An arginine projects from one helix of cyclic pyranopterin monophosphate synthase, placing a positive charge amid isoleucines and a methionine. That helix and a neighboring strand form the site for a helical minibinder of 76 residues. All structures and changes in binding described here come from computation, not experiment.

Target sequence: MLSSSSRRCKEDVGEGKEKRRVQLTHVSDTGSAHMVSISEKPVTSRIATAACTVRFSNKTAVSLIRENQMKKGDVLGVARIAGIMAAKRTADLIPLCHPIAISHVTIDLGPGGKGDTIQIRATVACDGKTGVEMEAMTAASTAALTVYDMCKAVDKGMVIDGVRVVLKDGGKSGRWERD

Starting binder: MTEEEKLIEEARRKIEEALRRAEEEIEELKAKGEDSPAARRKVLVMHLLPGVEAFYKKGPTPEQKQKYYNMLYEVL

Structure prediction before any mutation:
């Protein structure tokens, strides 16, 4: 049995071509490219949280992140933005994922308790017909890659570790949490 | 306006200002023949960053974070 969003059948969500003609109702000046993909199938609130860790080979980079999160390539700020961008573009990266109308995304990240990691959690929600686990994992992973990219001059031994779904709710299976 | 609403409104104003300034810098890139999707993205991110940091320093509530991320999501 499969609990991964990578096994989601996007056809269940994307079969609403007639519904798109009916559902195209926005008269918005902001991003006229907005499209609302709505289907006659029941829409539920769906949420997923993914986590991952950037492990440093020493404590220097994390100390610099703490001291320097304001201006010099604000590592945490850039990583937050990267996570938002990645969630939005998941269908461009994962070939069988279809675009999902995300209702919100949150990227939480900061140093771990031992001072040699950055802990990342990405939470994504939608009102839709498929879960958002892939969007959450893509956001967390890309935030981690961004931390890596910004810190690689200081630490060549970083490892990105533990990309995983930690919470999923709103599908037929109900709420699931990782221990 | 409440103090909670003031934070979100200030954040919205900063995003709008960042977009305007990014557009001005993108016009400079075009004039130099350096316009590309990647260059535009870097310009946008660099103009948004000060507001992102300022917002988080204010200690936003979960609800304020959600609203702010939604506004960023729309422009990114």
């Amino acid at each position: 049995m499969l609990s991964s969003s990578s096994r989601r059948c996007k056809e269940d969500v994307g079969e609403g071509k007639e519904k798109r003609r009916v559902q195209l109702t926005h008269v918005s000046d902001t991003g006229s490219a907005h499209m609302v993909s709505i289907s006659e199938k029941p829409v539920t609130s769906r949420i997923a949280t993914a986590a991952c860790t950037v492990r440093f080979s020493n404590k220097t980079a994390v100390s610099l992140i703490r001291e320097n999160q304001m201006k010099k390539g604000d590592v945490l700020g850039v990583a937050r933005i990267a996570g938002i961008m990645a969630a939005k573009r998941t269908a461009d990266l994962i070939p069988l994922c279809h675009p999902i109308a995300i209702s919100h995304v949150t990227i939480d990240l900061g140093p771990g308790g031992k001072g040699d990691t950055i802990q990342i959690r990405a939470t994504v929600a939608c009102d839709g017909k498929t879960g958002v686990e892939m969007e959450a994992m893509t956001a967390a992973s890309t935030a981690a890659l961004t931390v890596y990219d910004m810190c690689k001059a200081v630490d060549k031994g970083m490892v990105i570790d533990g990309v995983r779904v930690v919470l999923k709710d709103g599908g037929k299976s109900g709420r699931w949490e990782r221990d | 306006m409440t103090e909670e609403e003031k934070l979100i409104e200030e954040a919205r104003r900063k995003i709008e200002e960042a977009l305007r300034r990014a557009e001005e810098e993108i016009e400079e890139l075009k004039a130099k023949g350096e316009d590309s999707p990647a260059a535009r993205r870097k310009v946008l991110v660099m103009h948004l960053l000060p507001g992102v940091e300022a917002f988080y320093k204010k200690g936003p509530t979960p609800e304020q974070k959600q609203k702010y991320y939604n506004m960023l999501y729309e422009v990114l």

The binder's second helix lies against the target's helix, around V78, R80 and I81, while its third runs between I84 and the strand from S103 to D108. Each variant is made from, and compared with, the current lead.

## Variant 1: E53S

E53, in the binder's second helix, lies near the like charge of target D74. With serine here, predicted affinity is higher. S53 hydrogen-bonds to D74, so a probable repulsion gives way to an attraction. This variant becomes the current lead.

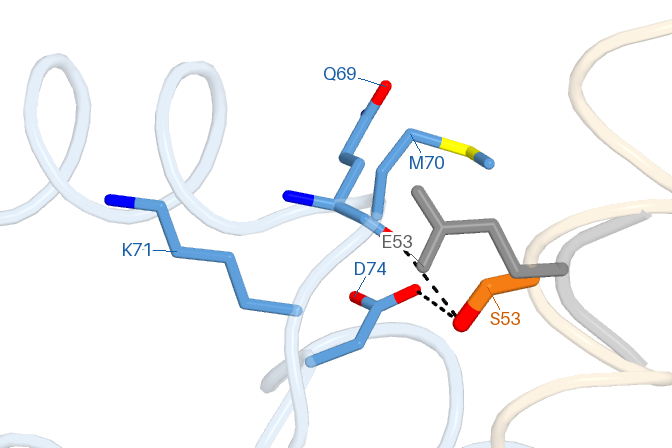
E53S beside target M70, K71 and D74, with the old side chain gray, the new one orange and target residues blue. Throughout, dashed lines are the polar contacts of just the one model drawn; the text counts only contacts that most of the models share.

## Variant 2: E74N

The binder's own residue 74, a third-helix glutamate, only grazes target K88. Replacing it with asparagine is predicted to be neutral. N74 makes no lasting contact, suggesting that the charge contributes little. The current lead stays.

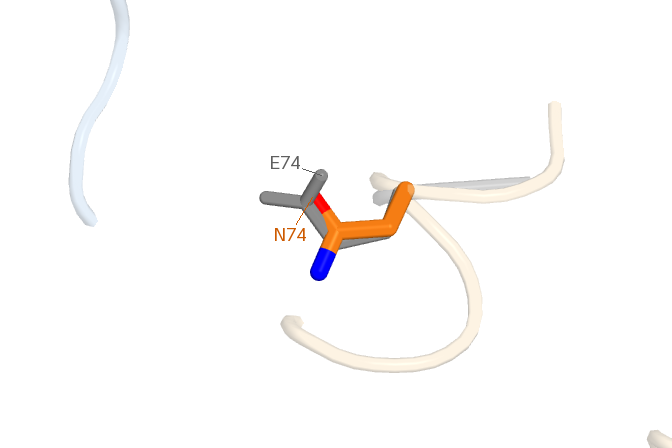
E74N, with no target residue near enough to draw.

## Variant 3: Y69S and L76R

Binder Y69, in the third helix, rests against target R80, I84 and V105 through I107, and hydrogen-bonds to the I107 backbone. The terminal L76 touches target I81, I84 and M85, and forms a backbone hydrogen bond with R89. Substituting serine and arginine, respectively, is predicted to be very harmful. No reliable binding mode emerges. Serine may leave a gap, or arginine may be repelled by target K88 and R89. Neither is kept.

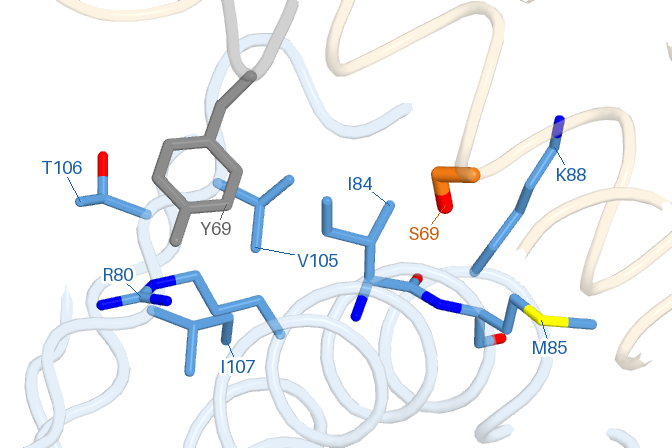
Y69S overlaid on the earlier pose, near target R80, I84 and V105 through I107.

## Variant 4: L49N and Y73S

Binder L49, in the second helix, meets target D74, G77 and V78. Y73, in the third, lies against target I84, K88, I102 and V105, with a backbone hydrogen bond to K88. The variant with both substitutions is expected to be a much weaker binder and is dropped. Its placement is uncertain. Both substitutions remove nonpolar surface, and either could be responsible.

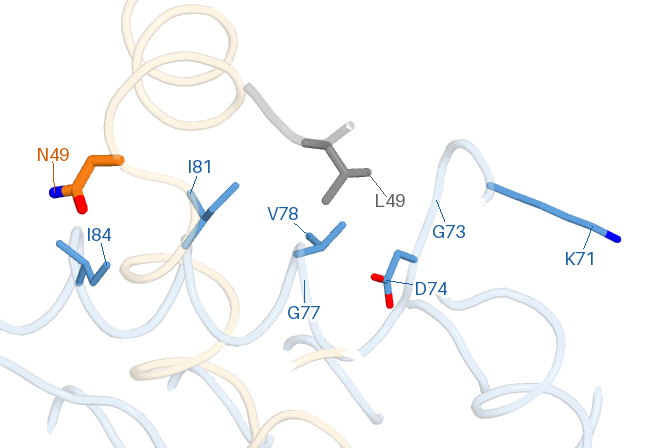
L49N superimposed on the earlier pose, near target D74, G77, V78 and I81.

## Variant 5: M46Y

M46, in the binder's second helix, has no persistent target contact. Tyrosine here is predicted to be strongly deleterious. The variant cannot be placed confidently, and the contacts do not explain why. Methionine stays.

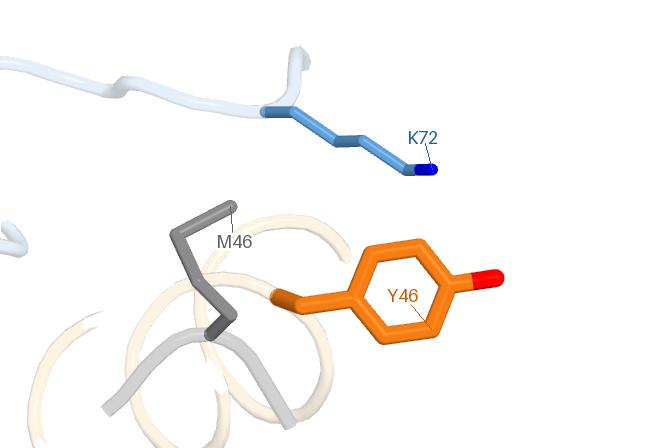
M46Y overlaid on the earlier pose, near target K72.

## Variant 6: K65M and L76F

K65, in the binder's third helix, forms a salt bridge with target D108, while L76 covers target I81, I84 and M85. With methionine at 65 and phenylalanine at 76, predicted affinity is far lower. No dependable complex is found. Methionine cannot form the bridge, and the ring may crowd the target's helix. The pair is discarded.

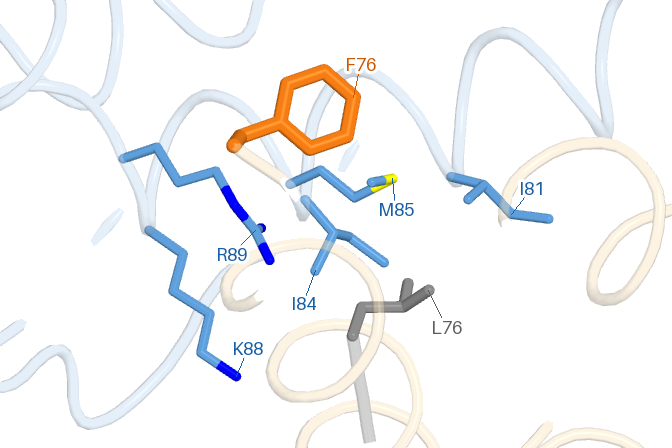
L76F set onto the earlier pose, near target I81, I84, M85, K88 and R89.

## Variant 7: Y69L and L76Y

Binder Y69 spans the target's helix and strand, and L76 sits by target M85. Changing them to leucine and tyrosine is predicted to be very harmful, and the current lead stands. The binding mode is unresolved. Leucine cannot make a side-chain hydrogen bond, and bulk at 76 is again suspect, though never tested alone.

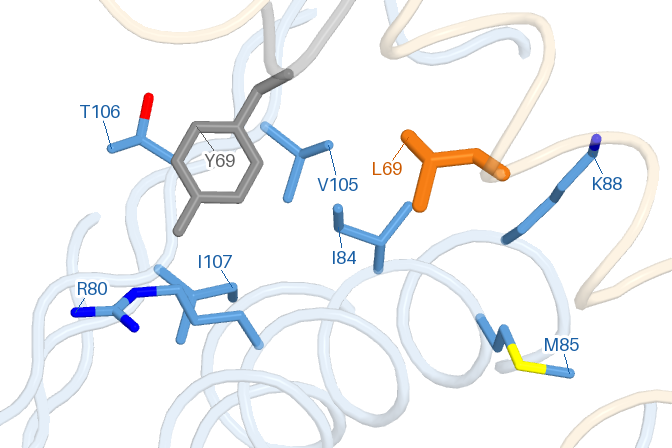
Y69L overlaid on the earlier pose, near target R80, I84, T106 and I107.

## Variant 8: E74G

Binder E74, at the fringe of target K88, now becomes glycine. This variant is far inferior by the score and is set aside. It finds no convincing placement. Because asparagine is tolerated, lost charge is an unlikely cause; glycine's flexibility may instead loosen the end of the helix.

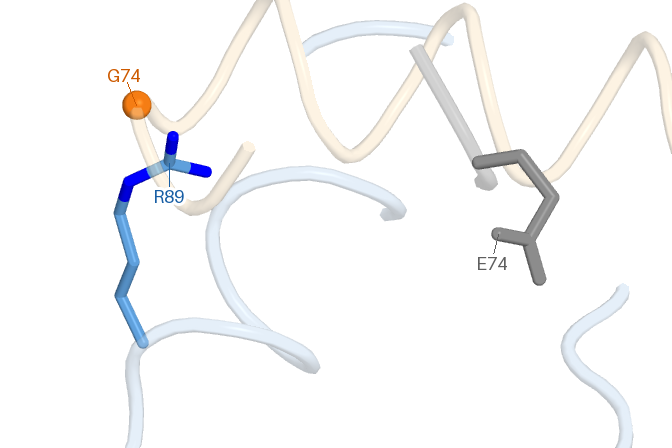
E74G superimposed on the earlier pose, near target R89.

## Variant 9: S53V and Y69E

Binder S53 hydrogen-bonds to target D74, and Y69 lies against target R80, I84 and the strand. Introducing valine and glutamate is predicted to be harmless, without displacing the current lead. V53 trades the hydrogen bond for packing against target M70 and D74. E69 forms a salt bridge with R80 and preserves the bond to the I107 backbone. A loss and a gain may cancel, but the ring at 69 is evidently replaceable.

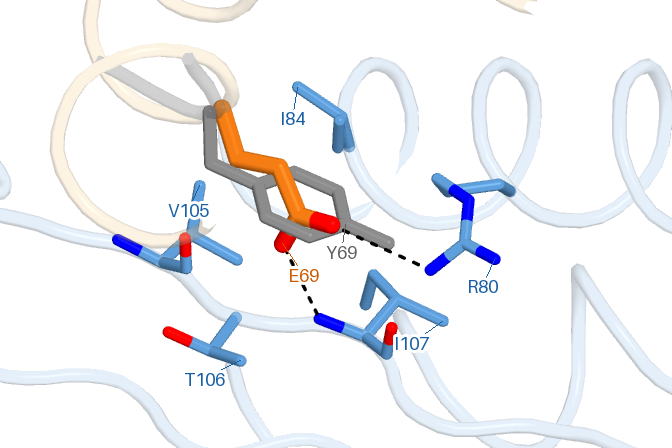
Y69E with target R80, I84 and V105 through I107.

## Variant 10: K65R and Y69D

Binder K65 pairs with target D108, and Y69 reaches from target R80 to the I107 backbone. With arginine and aspartate in their places, the variant is expected to be a much stronger binder and becomes the current lead.

R65 retains the salt bridge to D108. D69 forms one with R80 while still touching I84 and T106 and bonding to the I107 backbone. Binder Y56 gains a hydrogen bond to R80, and binder N70 one to the V105 backbone. A polar network around R80 plausibly helps, although the two substitutions cannot be credited separately.

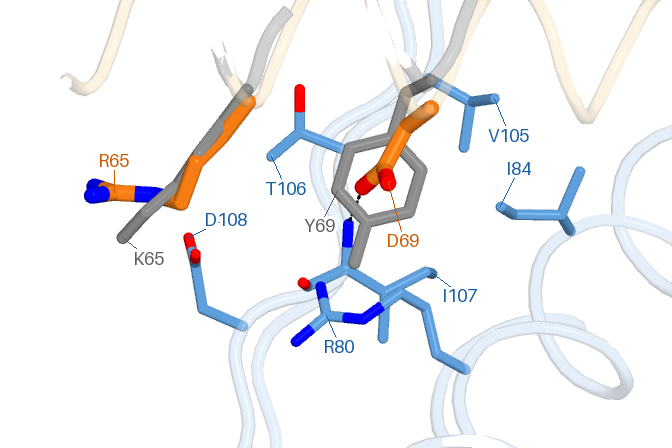
Y69D and K65R with target R80, I84, T106, I107 and D108.

## Variant 11: E34K

E34 sits in a binder loop without steady target contact. Reversing its charge is predicted to be neutral. K34 also makes no steady contact, which probably explains the indifference. Glutamate is retained.

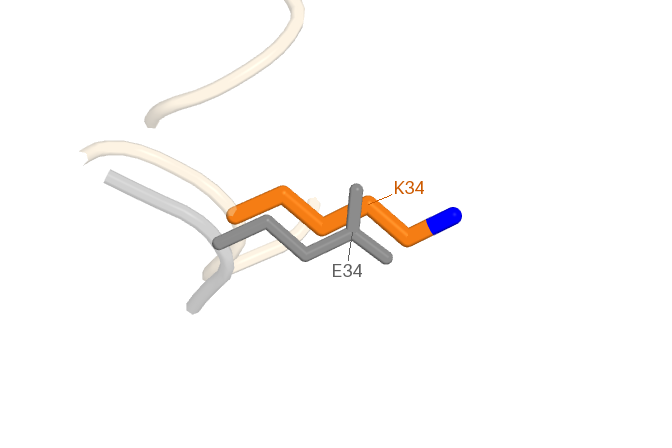
E34K, with no target residue within drawing range.

## Variant 12: L49A and Q66E

Binder L49 touches target G77 and V78, while Q66, in the third helix, rests on and hydrogen-bonds to target H104. For the double variant, predicted affinity is much lower. A49 and E66 touch the same residues, but the H104 hydrogen bond disappears, as do the Y56 hydrogen bond and D69 salt bridge to R80. New contacts along the second helix suggest that the binder shifts, perhaps disturbing that network. Neither substitution is carried forward.

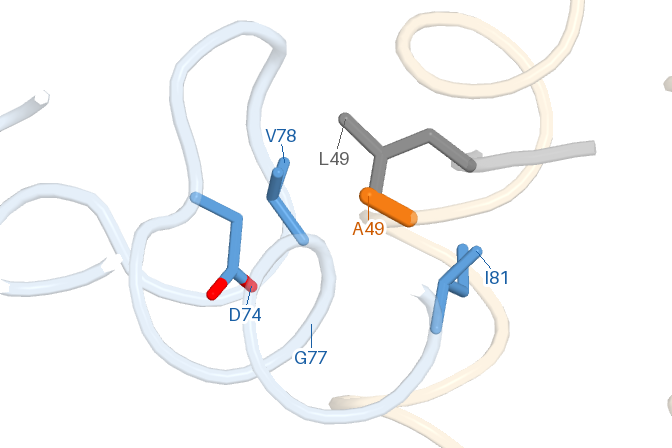
L49A with target D74, G77, V78 and I81.

## Variant 13: N70T and L76S

Binder N70, in the third helix, touches target H104 and hydrogen-bonds to the V105 backbone. L76 contacts target I81, I84 and M85. Threonine and serine at these positions are together predicted to be beneficial, giving a new current lead. T70 keeps both interactions, while S76 touches only M85. Threonine may fit the strand better, or a smaller terminus may ease crowding; the contacts alone do not account for the gain.

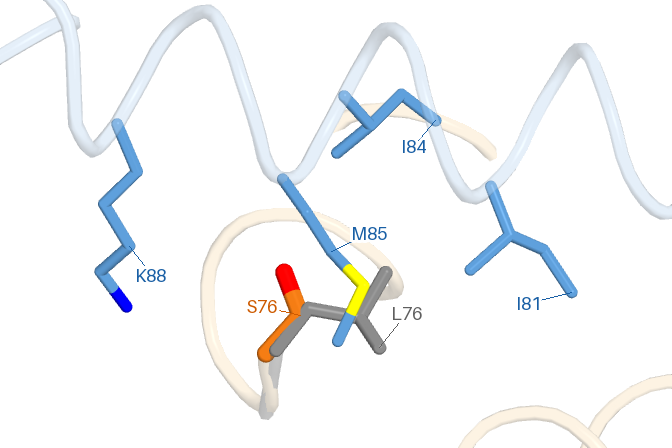
L76S with target I81, I84, M85 and K88.

## Variant 14: Y56W and T70N

Y56, in the binder's second helix, lies against target R80 and hydrogen-bonds to it. T70 engages target H104 and the V105 backbone. Installing tryptophan and restoring asparagine is predicted to be strongly deleterious. W56 still touches R80 but loses the hydrogen bond, and N70 merely brushes S103 and H104. Either loss could matter, though asparagine serves in earlier leads. Both substitutions are dropped.

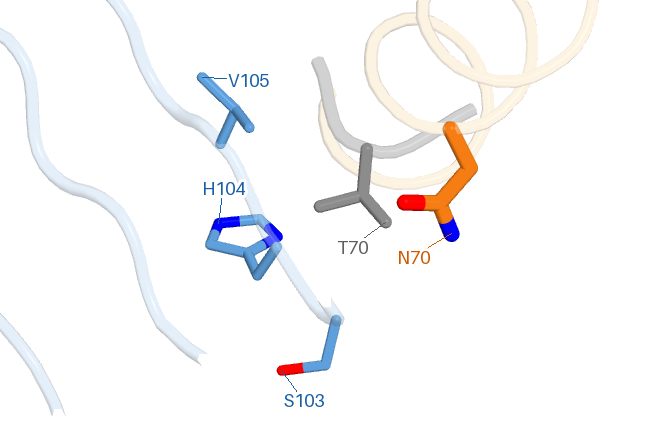
T70N with target S103, H104 and V105.

## Variant 15: V52E

V52, in the binder's second helix, sits against target I81. The glutamate variant is expected to be a far weaker binder. No trustworthy pose results, probably because burying a charge against isoleucine is costly, even with R80 nearby. Valine stays.

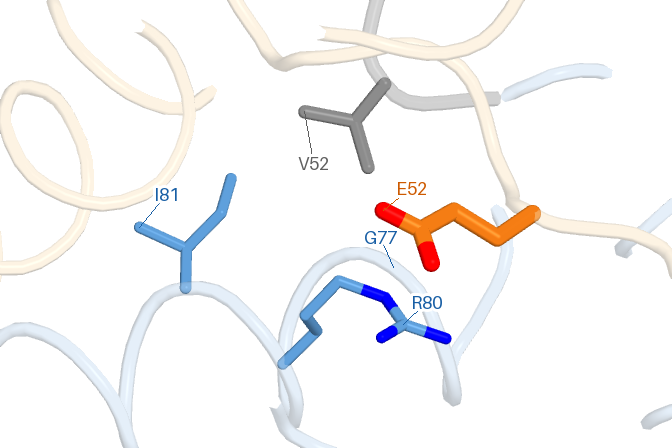
V52E overlaid on the earlier pose, near target G77, R80 and I81.

## Variant 16: R65M

Binder R65 forms the salt bridge with target D108. With methionine, predicted affinity is lower, so arginine remains. M65 leans on target T106, which apparently does not repay the lost charge pair.

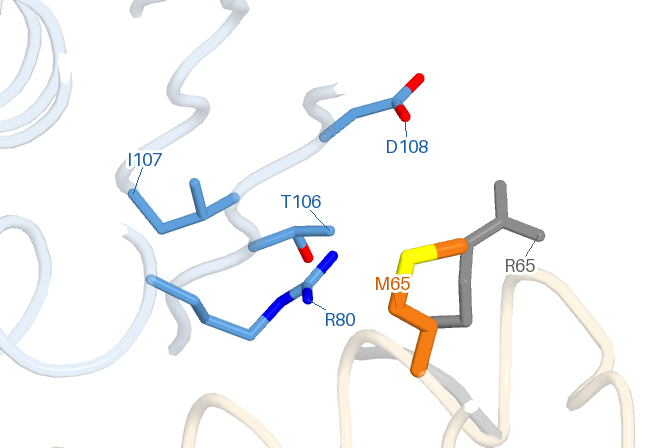
R65M with target R80, T106, I107 and D108.

## What the predictions favor

The best design is variant 13, which carries E53S, K65R, Y69D, N70T and L76S and is expected to bind much more strongly than the start.

Final binder: MTEEEKLIEEARRKIEEALRRAEEEIEELKAKGEDSPAARRKVLVMHLLPGVSAFYKKGPTPEQRQKYDTMLYEVS

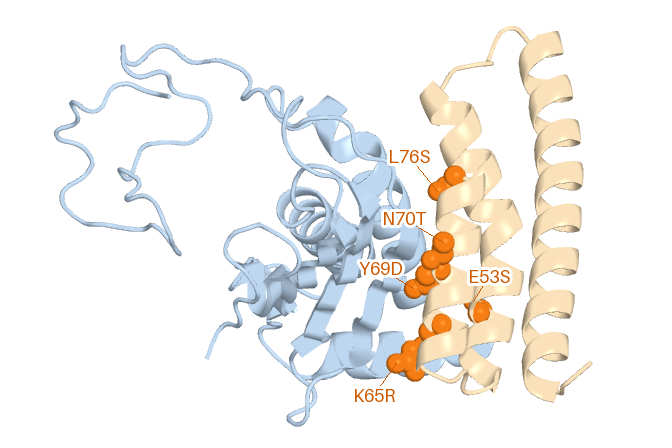
The final complex, with the target pale blue, the binder pale orange and side chains that differ from the start as orange spheres.

The predictions favor a nonpolar center with matched polar partners around it. Binder V45, L49, V52, L72 and Y73 cover the target surface formed by V78, I81, I84, M85 and I102. Target R80 is best served by aspartate at binder position 69 and tyrosine at 56, D108 by a positive charge at 65, and D74 by a neutral hydrogen-bond donor at 53. Glutamine at 66 and threonine at 70 suit the target's strand, and a small residue suffices at 76.

They disfavor an acid at 52 or 53, methionine at 65, tyrosine at 46 and glycine at 74. On the less certain evidence of paired substitutions, they also argue against shrinking 49 or 73, or enlarging 56 or 76.